Redesigning a minibinder against an alpha/beta hydrolase

The target is an alpha/beta hydrolase from Pseudomonadota, and the binder is a minibinder of 65 residues.

Target sequence: MPSPQNPEIIPETIINIIDRNNVHVEGDTGPLLLYAHGFGCSQQMWDRITPAFASTHRQVLFDYVGSGKSNLAFFNVTRYSSLQGYVQDVLDICDALNLQNGVTFIGHSVSASIGLLASIARPELFDRLILIGPSPCYLNYPPDYLGGFETEDLMDLLALMDHNYIGWANYLSNSHYGKINKIKQIALRF

Starting binder sequence: MLYVLEIDFENDEITNATARASDGEEYEVDYEIEGDIITVSFENLTFTFDKSVKGVIIIFDDDDL

The two are predicted to dock like this:
């Protein structure tokens, strides 16, 4: 059955990354949103947000190794001794899903730092970064500083965005909703 | 107070660098460019990213700074 093997990652490697980070993909068309949870959280923190984009976006959720339902057999003390290991988890997930460009990264807390680092490491991959509650000190010692936003505050923040979510999708596609200045600045962060 | 920072790029140039507060006020965001790396500063926050990114939105509460 296998046609010529293309240069893409073999299926077993993809299965390992999907399992390692408990990757879930929702939706089948539209711009891609990649959600990266904060310290002490899991992909479940996005549960109240993702339904709003379910019909307009492809959405990728995951757990960093050591969080949620990630596969702890993949924990590696050298890899996860700094943020670079978690940056590589994000990049591995993108590679496993064959994402080469057009990714909007949505990162909370420590994932704001991870997203910034990932964008520098792979500038062709990420079109946009949406960084929620970034913290100044996550490069080498994330457990000691968690930043200020709580999950409930994030839900309040995102609820202030246009609940129609057309504004969010239009911002991602560079449309007219990105200029609505009368909407509270949070909904216009697009 | 909640802030939404928006940094937009077009043709590898910054076309918008503003912060909008929840009370409706708008502020300019300071930035510095060194090669392909952009450093953005506002209040106690500093962010560094590659200018090939087409847009960055940063959402934070200054009570948490």
């Amino acid at each position: 059955m296998p046609s010529p093997q293309n240069p893409e990652i073999i299926p077993e490697t993809i299965i390992n990354i999907i399992d390692r980070n408990n990757v879930h993909v929702e939706g089948d068309t539209g711009p891609l949103l990649l959600y990266a949870h904060g310290f002490g959280c899991s992909q479940q923190m996005w549960d109240r947000i993702t339904p709003a984009f379910a019909s307009t976006h492809r959405q990728v959720l995951f757990d960093y190794v050591g969080s949620g339902k990630s596969n702890l057999a993949f924990f590696n003390v050298t890899r996860y001794s700094s943020l670079q290991g978690y940056v590589q988890d994000v990049l591995d997930i993108c590679d496993a899903l064959n994402l080469q460009n057009g990714v909007t990264f949505i990162g909370h807390s420590v994932s704001a730092s991870i997203g910034l680092l990932a964008s520098i490491a792979r500038p062709e991959l990420f079109d946009r970064l949406i960084l929620i509650g970034p913290s100044p000190c996550y490069l080498n010692y994330p457990p000691d500083y968690l930043g200020g936003f709580e999950t409930e505050d994030l839900m309040d923040l995102l609820a202030l965005m246009d609940h129609n979510y057309i504004g969010w999708a239009n911002y991602l596609s560079n449309s007219h909703y990105g200029k609505i200045n009368k909407i509270k600045q949070i909904a216009l962060r697009f | 107070m909640l802030y939404v920072l928006e940094i937009d790029f077009e043709n590898d140039e910054i076309t918008n660098a503003t912060a909008r507060a929840s009370d409706g006020e708008e502020y300019e965001v300071d930035y510095e460019i060194e090669g392909d790396i952009i450093t953005v500063s506002f209040e106690n926050l500093t962010f560094t990213f590659d200018k090939s990114v087409k847009g960055v939105i940063i959402i934070f509460d200054d009570d948490d700074l």

Every structure and every effect on binding described here was computed, not measured in an experiment.

The first variant carried the mutation L2I, in strand 1 of the binder. It was predicted to be neutral, so the parent sequence kept Leu2. In the parent, Leu2 packed against Leu157 of the target; Ile2 had no lasting contact with the target, and the binder's modelled position shifted. Leucine and isoleucine are similarly greasy and equal in size, and the lost contact was probably not one the interface relied on.

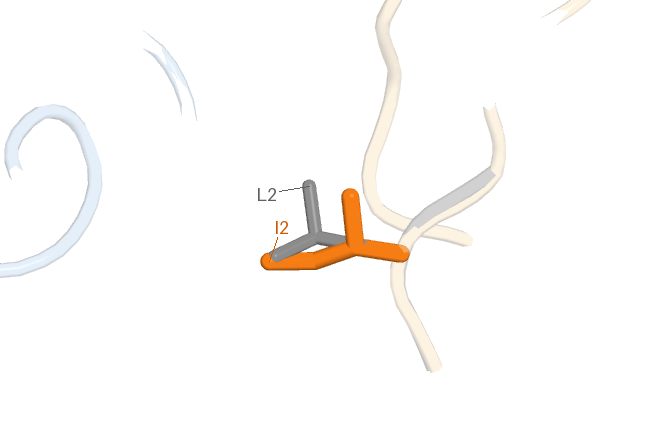
The L2I mutation, with the old side chain in gray and the new one in orange; no target residue, which would be blue, lies close enough to be drawn. These views use one predicted model apiece and draw its polar contacts as dashes; the discussion ignores those that don't recur across predictions.

The second variant carried K54N, in the loop just before strand 7 of the binder. It ranked worse than the parent, and Lys54 was retained. Lys54 lay against the target's Asp127 and shared a backbone-to-backbone hydrogen bond with it. Asn54 kept both and added a side-chain hydrogen bond to Asp127, but the neighboring Gly55 lost its own backbone bond to that residue. Asparagine is neutral, so the loss of a positive charge beside an acidic residue may have cost more than the new bond returned.

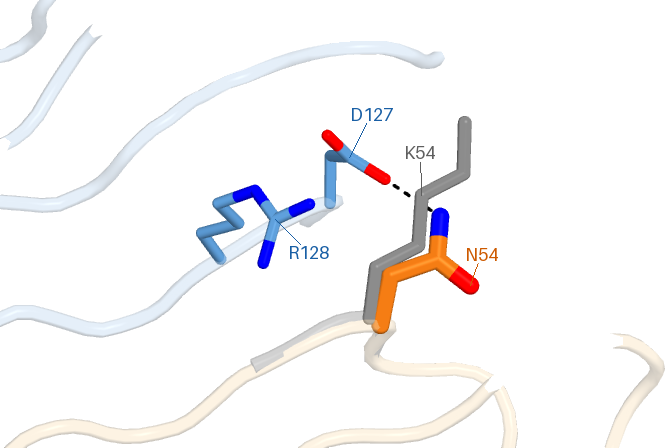
The K54N mutation beside Asp127 and Arg128 of the target.

Next came D8Y, in strand 1 of the binder. The mutation was predicted to be deleterious, and Asp8 stayed. Neither Asp8 nor Tyr8 made a lasting contact with the target, although the binder shifted in the model. The contacts therefore do not explain the result.

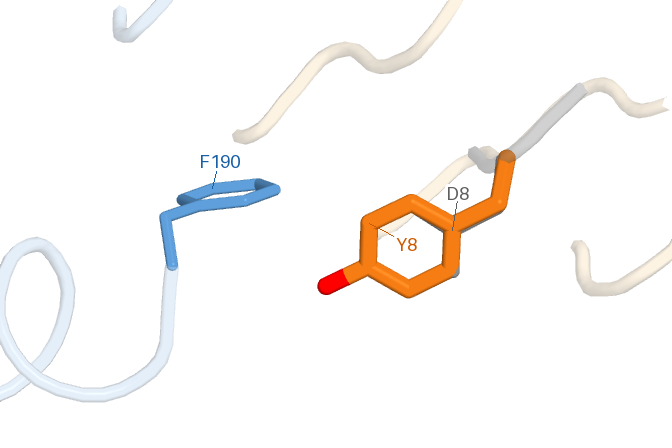
The D8Y mutation, with Phe190 of the target.

The variant G55Q changed the first residue of strand 7 in the binder. It ranked better than the parent and replaced it, so Gln55 was carried forward. Gly55 had bonded through its backbone to Asp127 and Leu129 of the target, and Gln55 kept those bonds. Glycine has no side chain to offer; glutamine added a hydrogen bond to the target's Arg128. That extra polar contact probably helped. Elsewhere, the binder's Arg20 now packed on Ile186 and its Ser22 on Lys182.

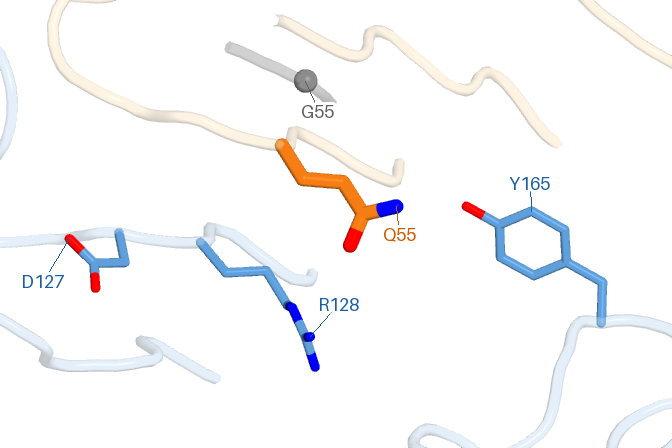
The G55Q mutation, with Asp127, Arg128 and Tyr165 of the target.

On this new parent, L65F altered the last residue of the binder, in a loop. The modelled interface neither improved nor deteriorated appreciably, and Leu65 was kept. Both side chains only grazed the target's Pro134. Arg20 lost its contact with Ile186 at the same time. Exchanging one hydrophobic group for a larger, aromatic one probably mattered little where contact was so slight.

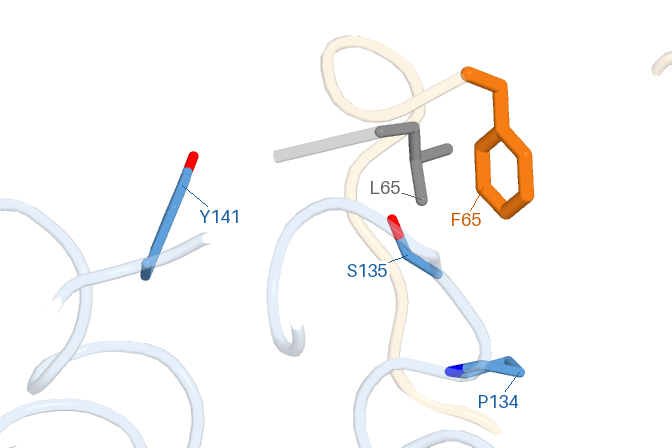
The L65F mutation, with Pro134, Ser135 and Tyr141 of the target.

One residue earlier in the same loop, D64E was tried. It too was predicted to be neutral, and the parent sequence did not change. Asp64 had touched the target's Tyr141 only lightly, and Glu64 had no lasting contact. The binder shifted, and Arg20 and Ser22 let go of Ile186 and Lys182. Since the negative charge was preserved and little contact was at stake, a small effect is unsurprising.

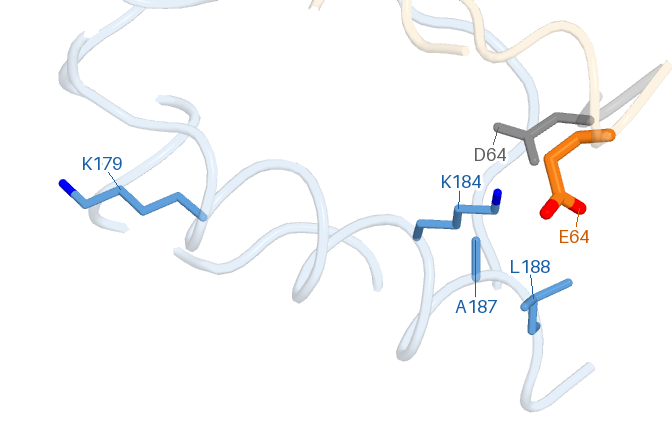
The D64E mutation, with Lys179, Lys184, Ala187 and Leu188 of the target.

The mutation I37A fell in strand 5 of the binder. This variant ranked worse, and the parent sequence kept Ile37. Ile37 packed against Ile120 of the target, whereas the much smaller Ala37 reached nothing steadily. Phe47 also left Leu116, and Asp50 lost its backbone hydrogen bond to Ser119. New contacts from Leu45 to Pro136 and from Phe47 to Leu139 did not make up the difference. The likeliest reason is the loss of hydrophobic bulk facing Ile120.

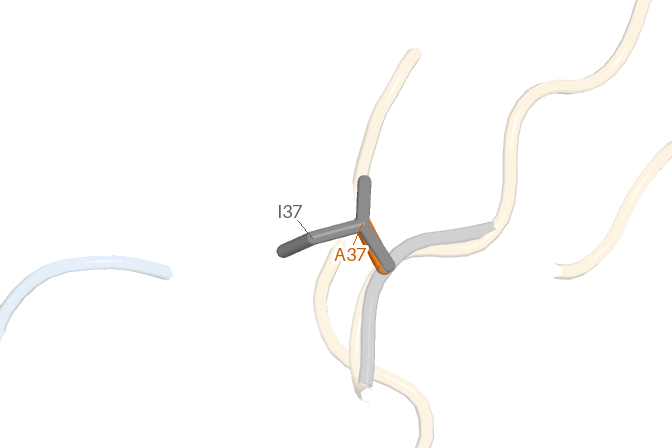
The I37A mutation; no target residue lies close enough to be drawn.

In strand 2 of the binder, T18S was examined. It was predicted to be neutral, and Thr18 remained. Thr18 had brushed the target's Phe190, a contact that Ser18 did not keep. Serine retains the hydroxyl group and lacks only a methyl, a small loss at a place where little was touching.

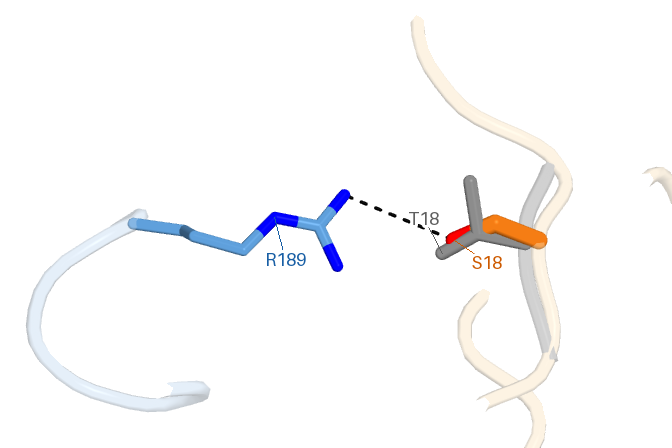
The T18S mutation, with Arg189 of the target.

The variant D50F placed an aromatic residue in strand 6 of the binder. It was predicted to be strongly deleterious, and Asp50 was retained. Asp50 had packed on the target's Pro123 and made a hydrogen bond to Ser119 through its backbone. Phe50 still packed on Pro123, but the bond to Ser119 was gone. The binder shifted, and Arg20, Ile37 and Phe47 lost their contacts with Ile186, Ile120 and Leu116. Phenylalanine is far larger than aspartate, and its bulk probably disturbed the surrounding fit.

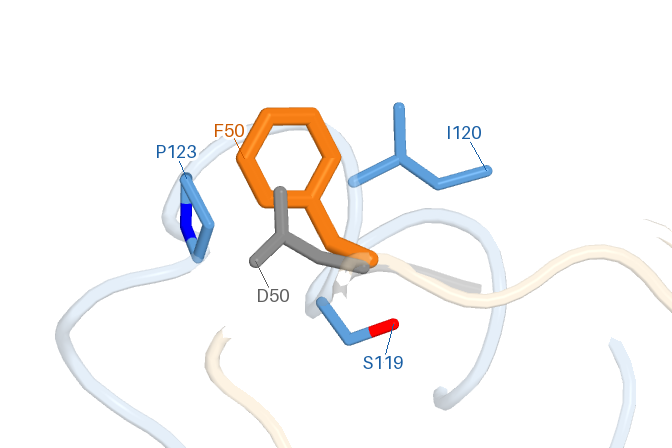
The D50F mutation, with Ser119, Ile120 and Pro123 of the target.

Position 54 was then changed again, this time by K54E. The variant ranked worse, and Lys54 stayed in the parent sequence. Glu54 kept the backbone bond to the target's Asp127 and still lay against it, but now two negative charges sat close together. Asp50 also lost its backbone bond to Ser119. Repulsion between like charges is a plausible cause, and it agrees with the earlier asparagine variant, which had also given up the positive charge.

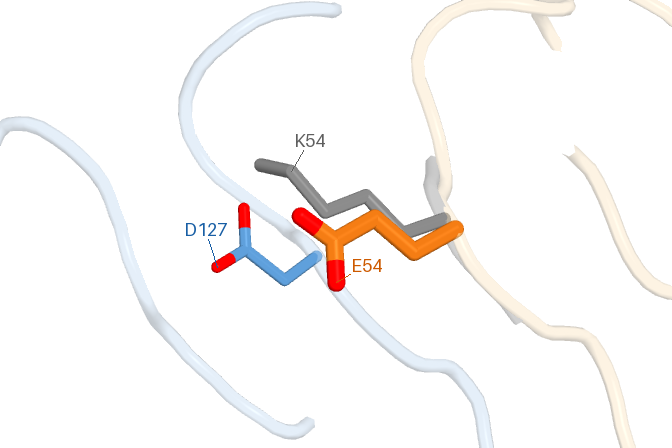
The K54E mutation beside Asp127 of the target.

The mutation R20K, in strand 2 of the binder, exchanged one positively charged residue for another. It was predicted to be neutral, and Arg20 was kept. Arg20 had packed on Ile186, Arg189 and Phe190 of the target, with a side-chain hydrogen bond to the backbone of Arg189. Lys20 held none of these steadily, and Ser22 left Lys182. As the binder shifted, however, Leu2 packed on Leu172, and Glu6 packed on and hydrogen-bonded to His163. These gains may have offset the losses.

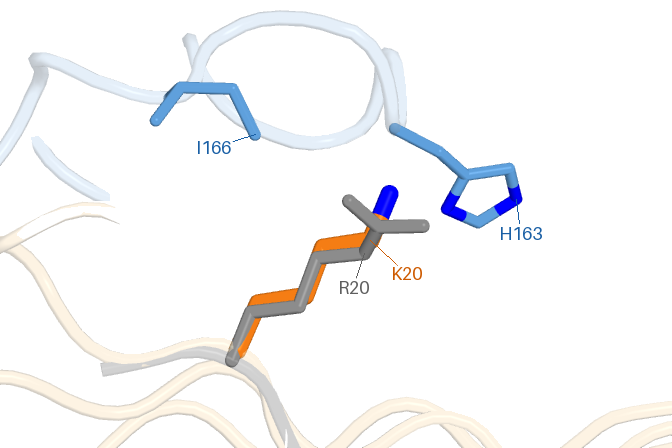
The R20K mutation, with His163 and Ile166 of the target.

I59W altered strand 7 of the binder. The change was predicted to be neutral, so Ile59 was not replaced. Both residues made backbone hydrogen bonds to Leu131 and Gly133 of the target. Trp59 also packed on Phe149 and Leu157, while Ser22 lost Lys182 as the binder shifted. The larger aromatic side chain was evidently tolerated in the model, but its added contacts brought no predicted gain.

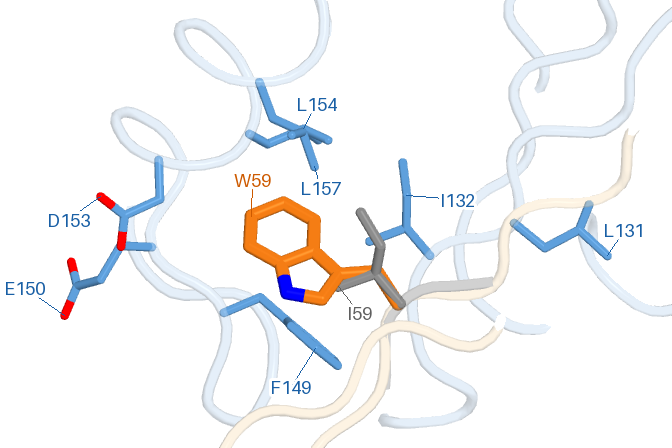
The I59W mutation, with target residues including Leu131, Phe149 and Leu157.

Also in strand 7, V56I enlarged a side chain by a single carbon. Even so, the modelled interface deteriorated sharply, and Val56 was retained. Both Val56 and Ile56 packed on the target's Leu129. The differences lay elsewhere: the binder shifted, Val53 left Leu129, Asp50 lost its backbone bond to Ser119, and Ser22 left Lys182. There may be little spare room at this position.

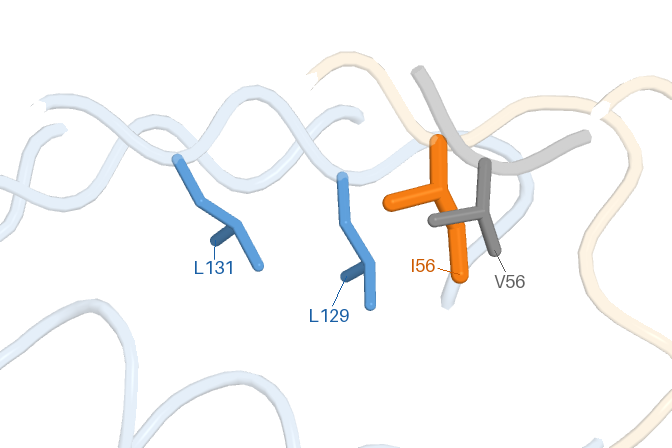
The V56I mutation, with Leu129 and Leu131 of the target.

V53W put a much larger residue into the loop before strand 7 of the binder. It ranked far worse than the parent, which kept Val53. Val53 had packed on Arg128 and Leu129 of the target; Trp53 stayed on Leu129 but exchanged Arg128 for Ser119. The binder shifted, and Arg20, Ser22 and Phe47 lost their contacts with Ile186, Lys182 and Leu116. The size of tryptophan probably forced this rearrangement.

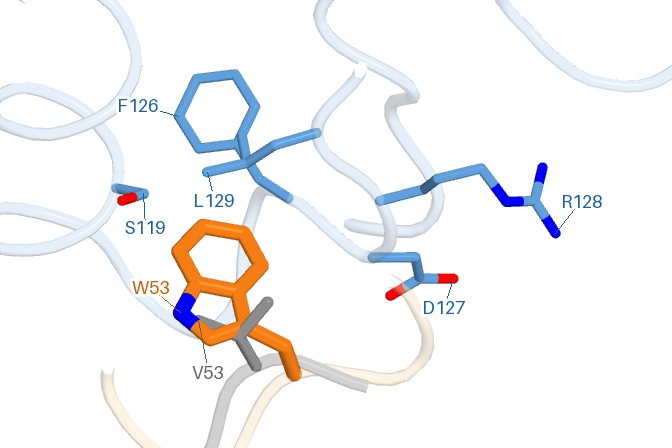
The V53W mutation, with Ser119, Phe126, Asp127, Arg128 and Leu129 of the target.

In strand 6 of the binder, T48S removed one methyl group. The variant was predicted to be beneficial, and Ser48 joined Gln55 in the parent sequence. Thr48 and Ser48 alike only skimmed Leu116 and Ile120 of the target, while Arg20 and Ser22 lost their contacts with Ile186 and Lys182. Nothing in these contacts accounts for the improvement.

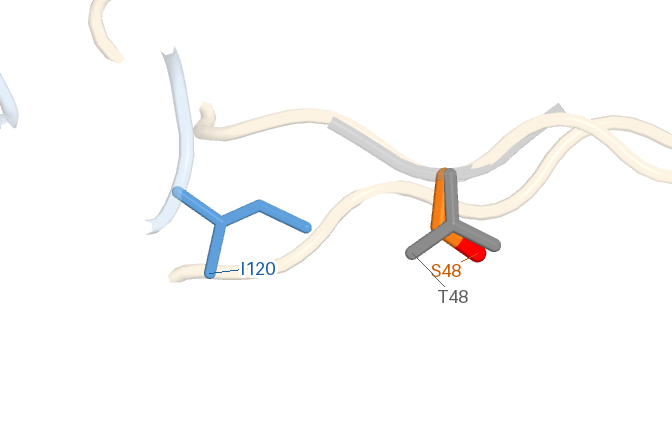
The T48S mutation, with Ile120 of the target.

The variant F9L changed strand 1 of the binder. It ranked better than its parent, and Leu9 was carried forward with Ser48 and Gln55. Neither Phe9 nor Leu9 had a lasting contact with the target, so any benefit was probably indirect, and the contacts do not reveal its source.

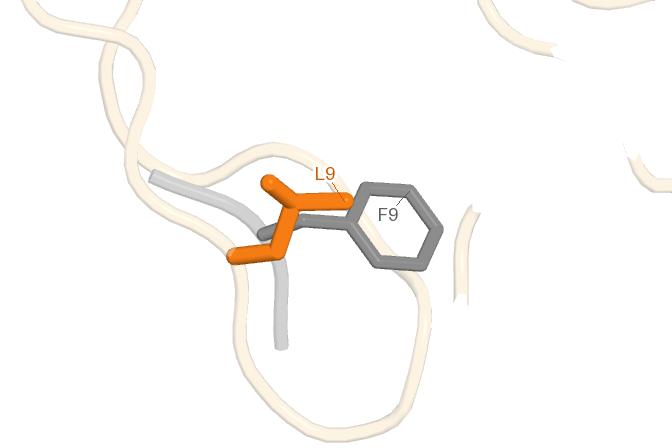
The F9L mutation; no target residue lies close enough to be drawn.

E6K reversed a charge in strand 1 of the binder. It was predicted to be neutral, and Glu6 was kept. Glu6 had only grazed the target's Phe190, whereas Lys6 packed on it. Arg20 also gained Arg189, and Leu65 gained Pro134. These additions gave no predicted advantage, and the contacts do not show why.

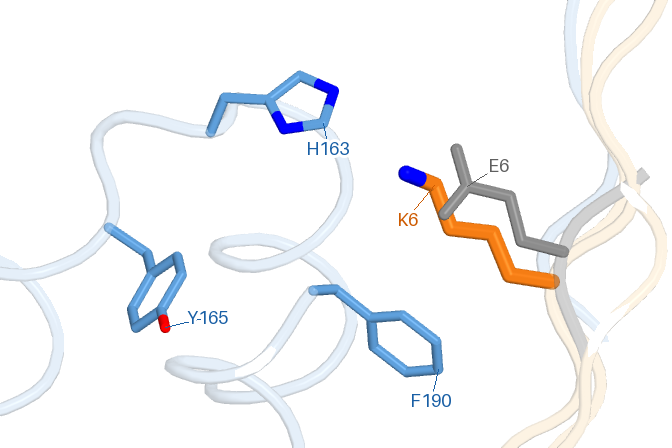
The E6K mutation, with His163, Tyr165 and Phe190 of the target.

The best design therefore carried G55Q, T48S and F9L, and it was predicted to rank far better than the starting binder.

Final binder sequence: MLYVLEIDLENDEITNATARASDGEEYEVDYEIEGDIITVSFENLTFSFDKSVKQVIIIFDDDDL

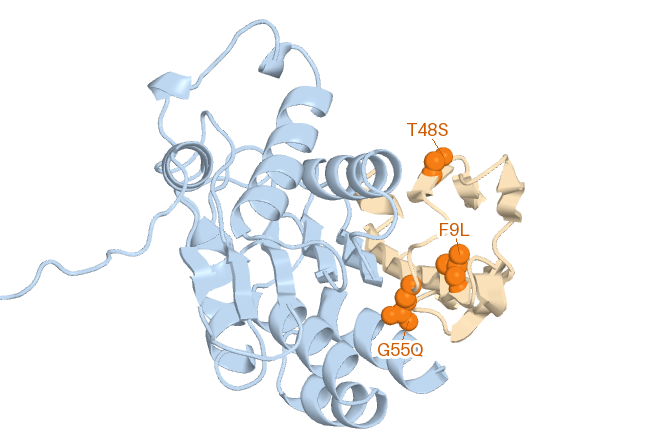
The whole final complex, with the target in pale blue, the binder in pale orange, and the side chains that differ from the start shown as orange spheres.

Taken together, the predictions favor a binder whose strand 7 lies along the target's strand from Asp127 to Ile132, with backbone hydrogen bonds from positions 55, 57 and 59. Position 55 favored glutamine over glycine, probably for its bond to Arg128. Position 54 favored lysine beside Asp127; neutral and acidic replacements both ranked worse. Positions 53 and 56 favored valine, and the larger side chains tried there were strongly disfavored. Position 37 favored a hydrophobic residue big enough to reach Ile120, and Phe47 and Phe49 supplied further greasy contact with Leu116, though neither was varied. Position 50 favored aspartate over phenylalanine.

Other positions were more forgiving. The single changes tried at 2, 6, 18, 20, 59, 64 and 65 were all predicted to be neutral, and contacts made by Arg20 and Ser22 came and went without tracking the ranking. Serine at 48, leucine at 9 and aspartate at 8 were favored for reasons the contacts do not show. The changes to avoid, on these predictions, are added bulk at 50, 53 or 56, loss of bulk at 37, and loss of the positive charge at 54.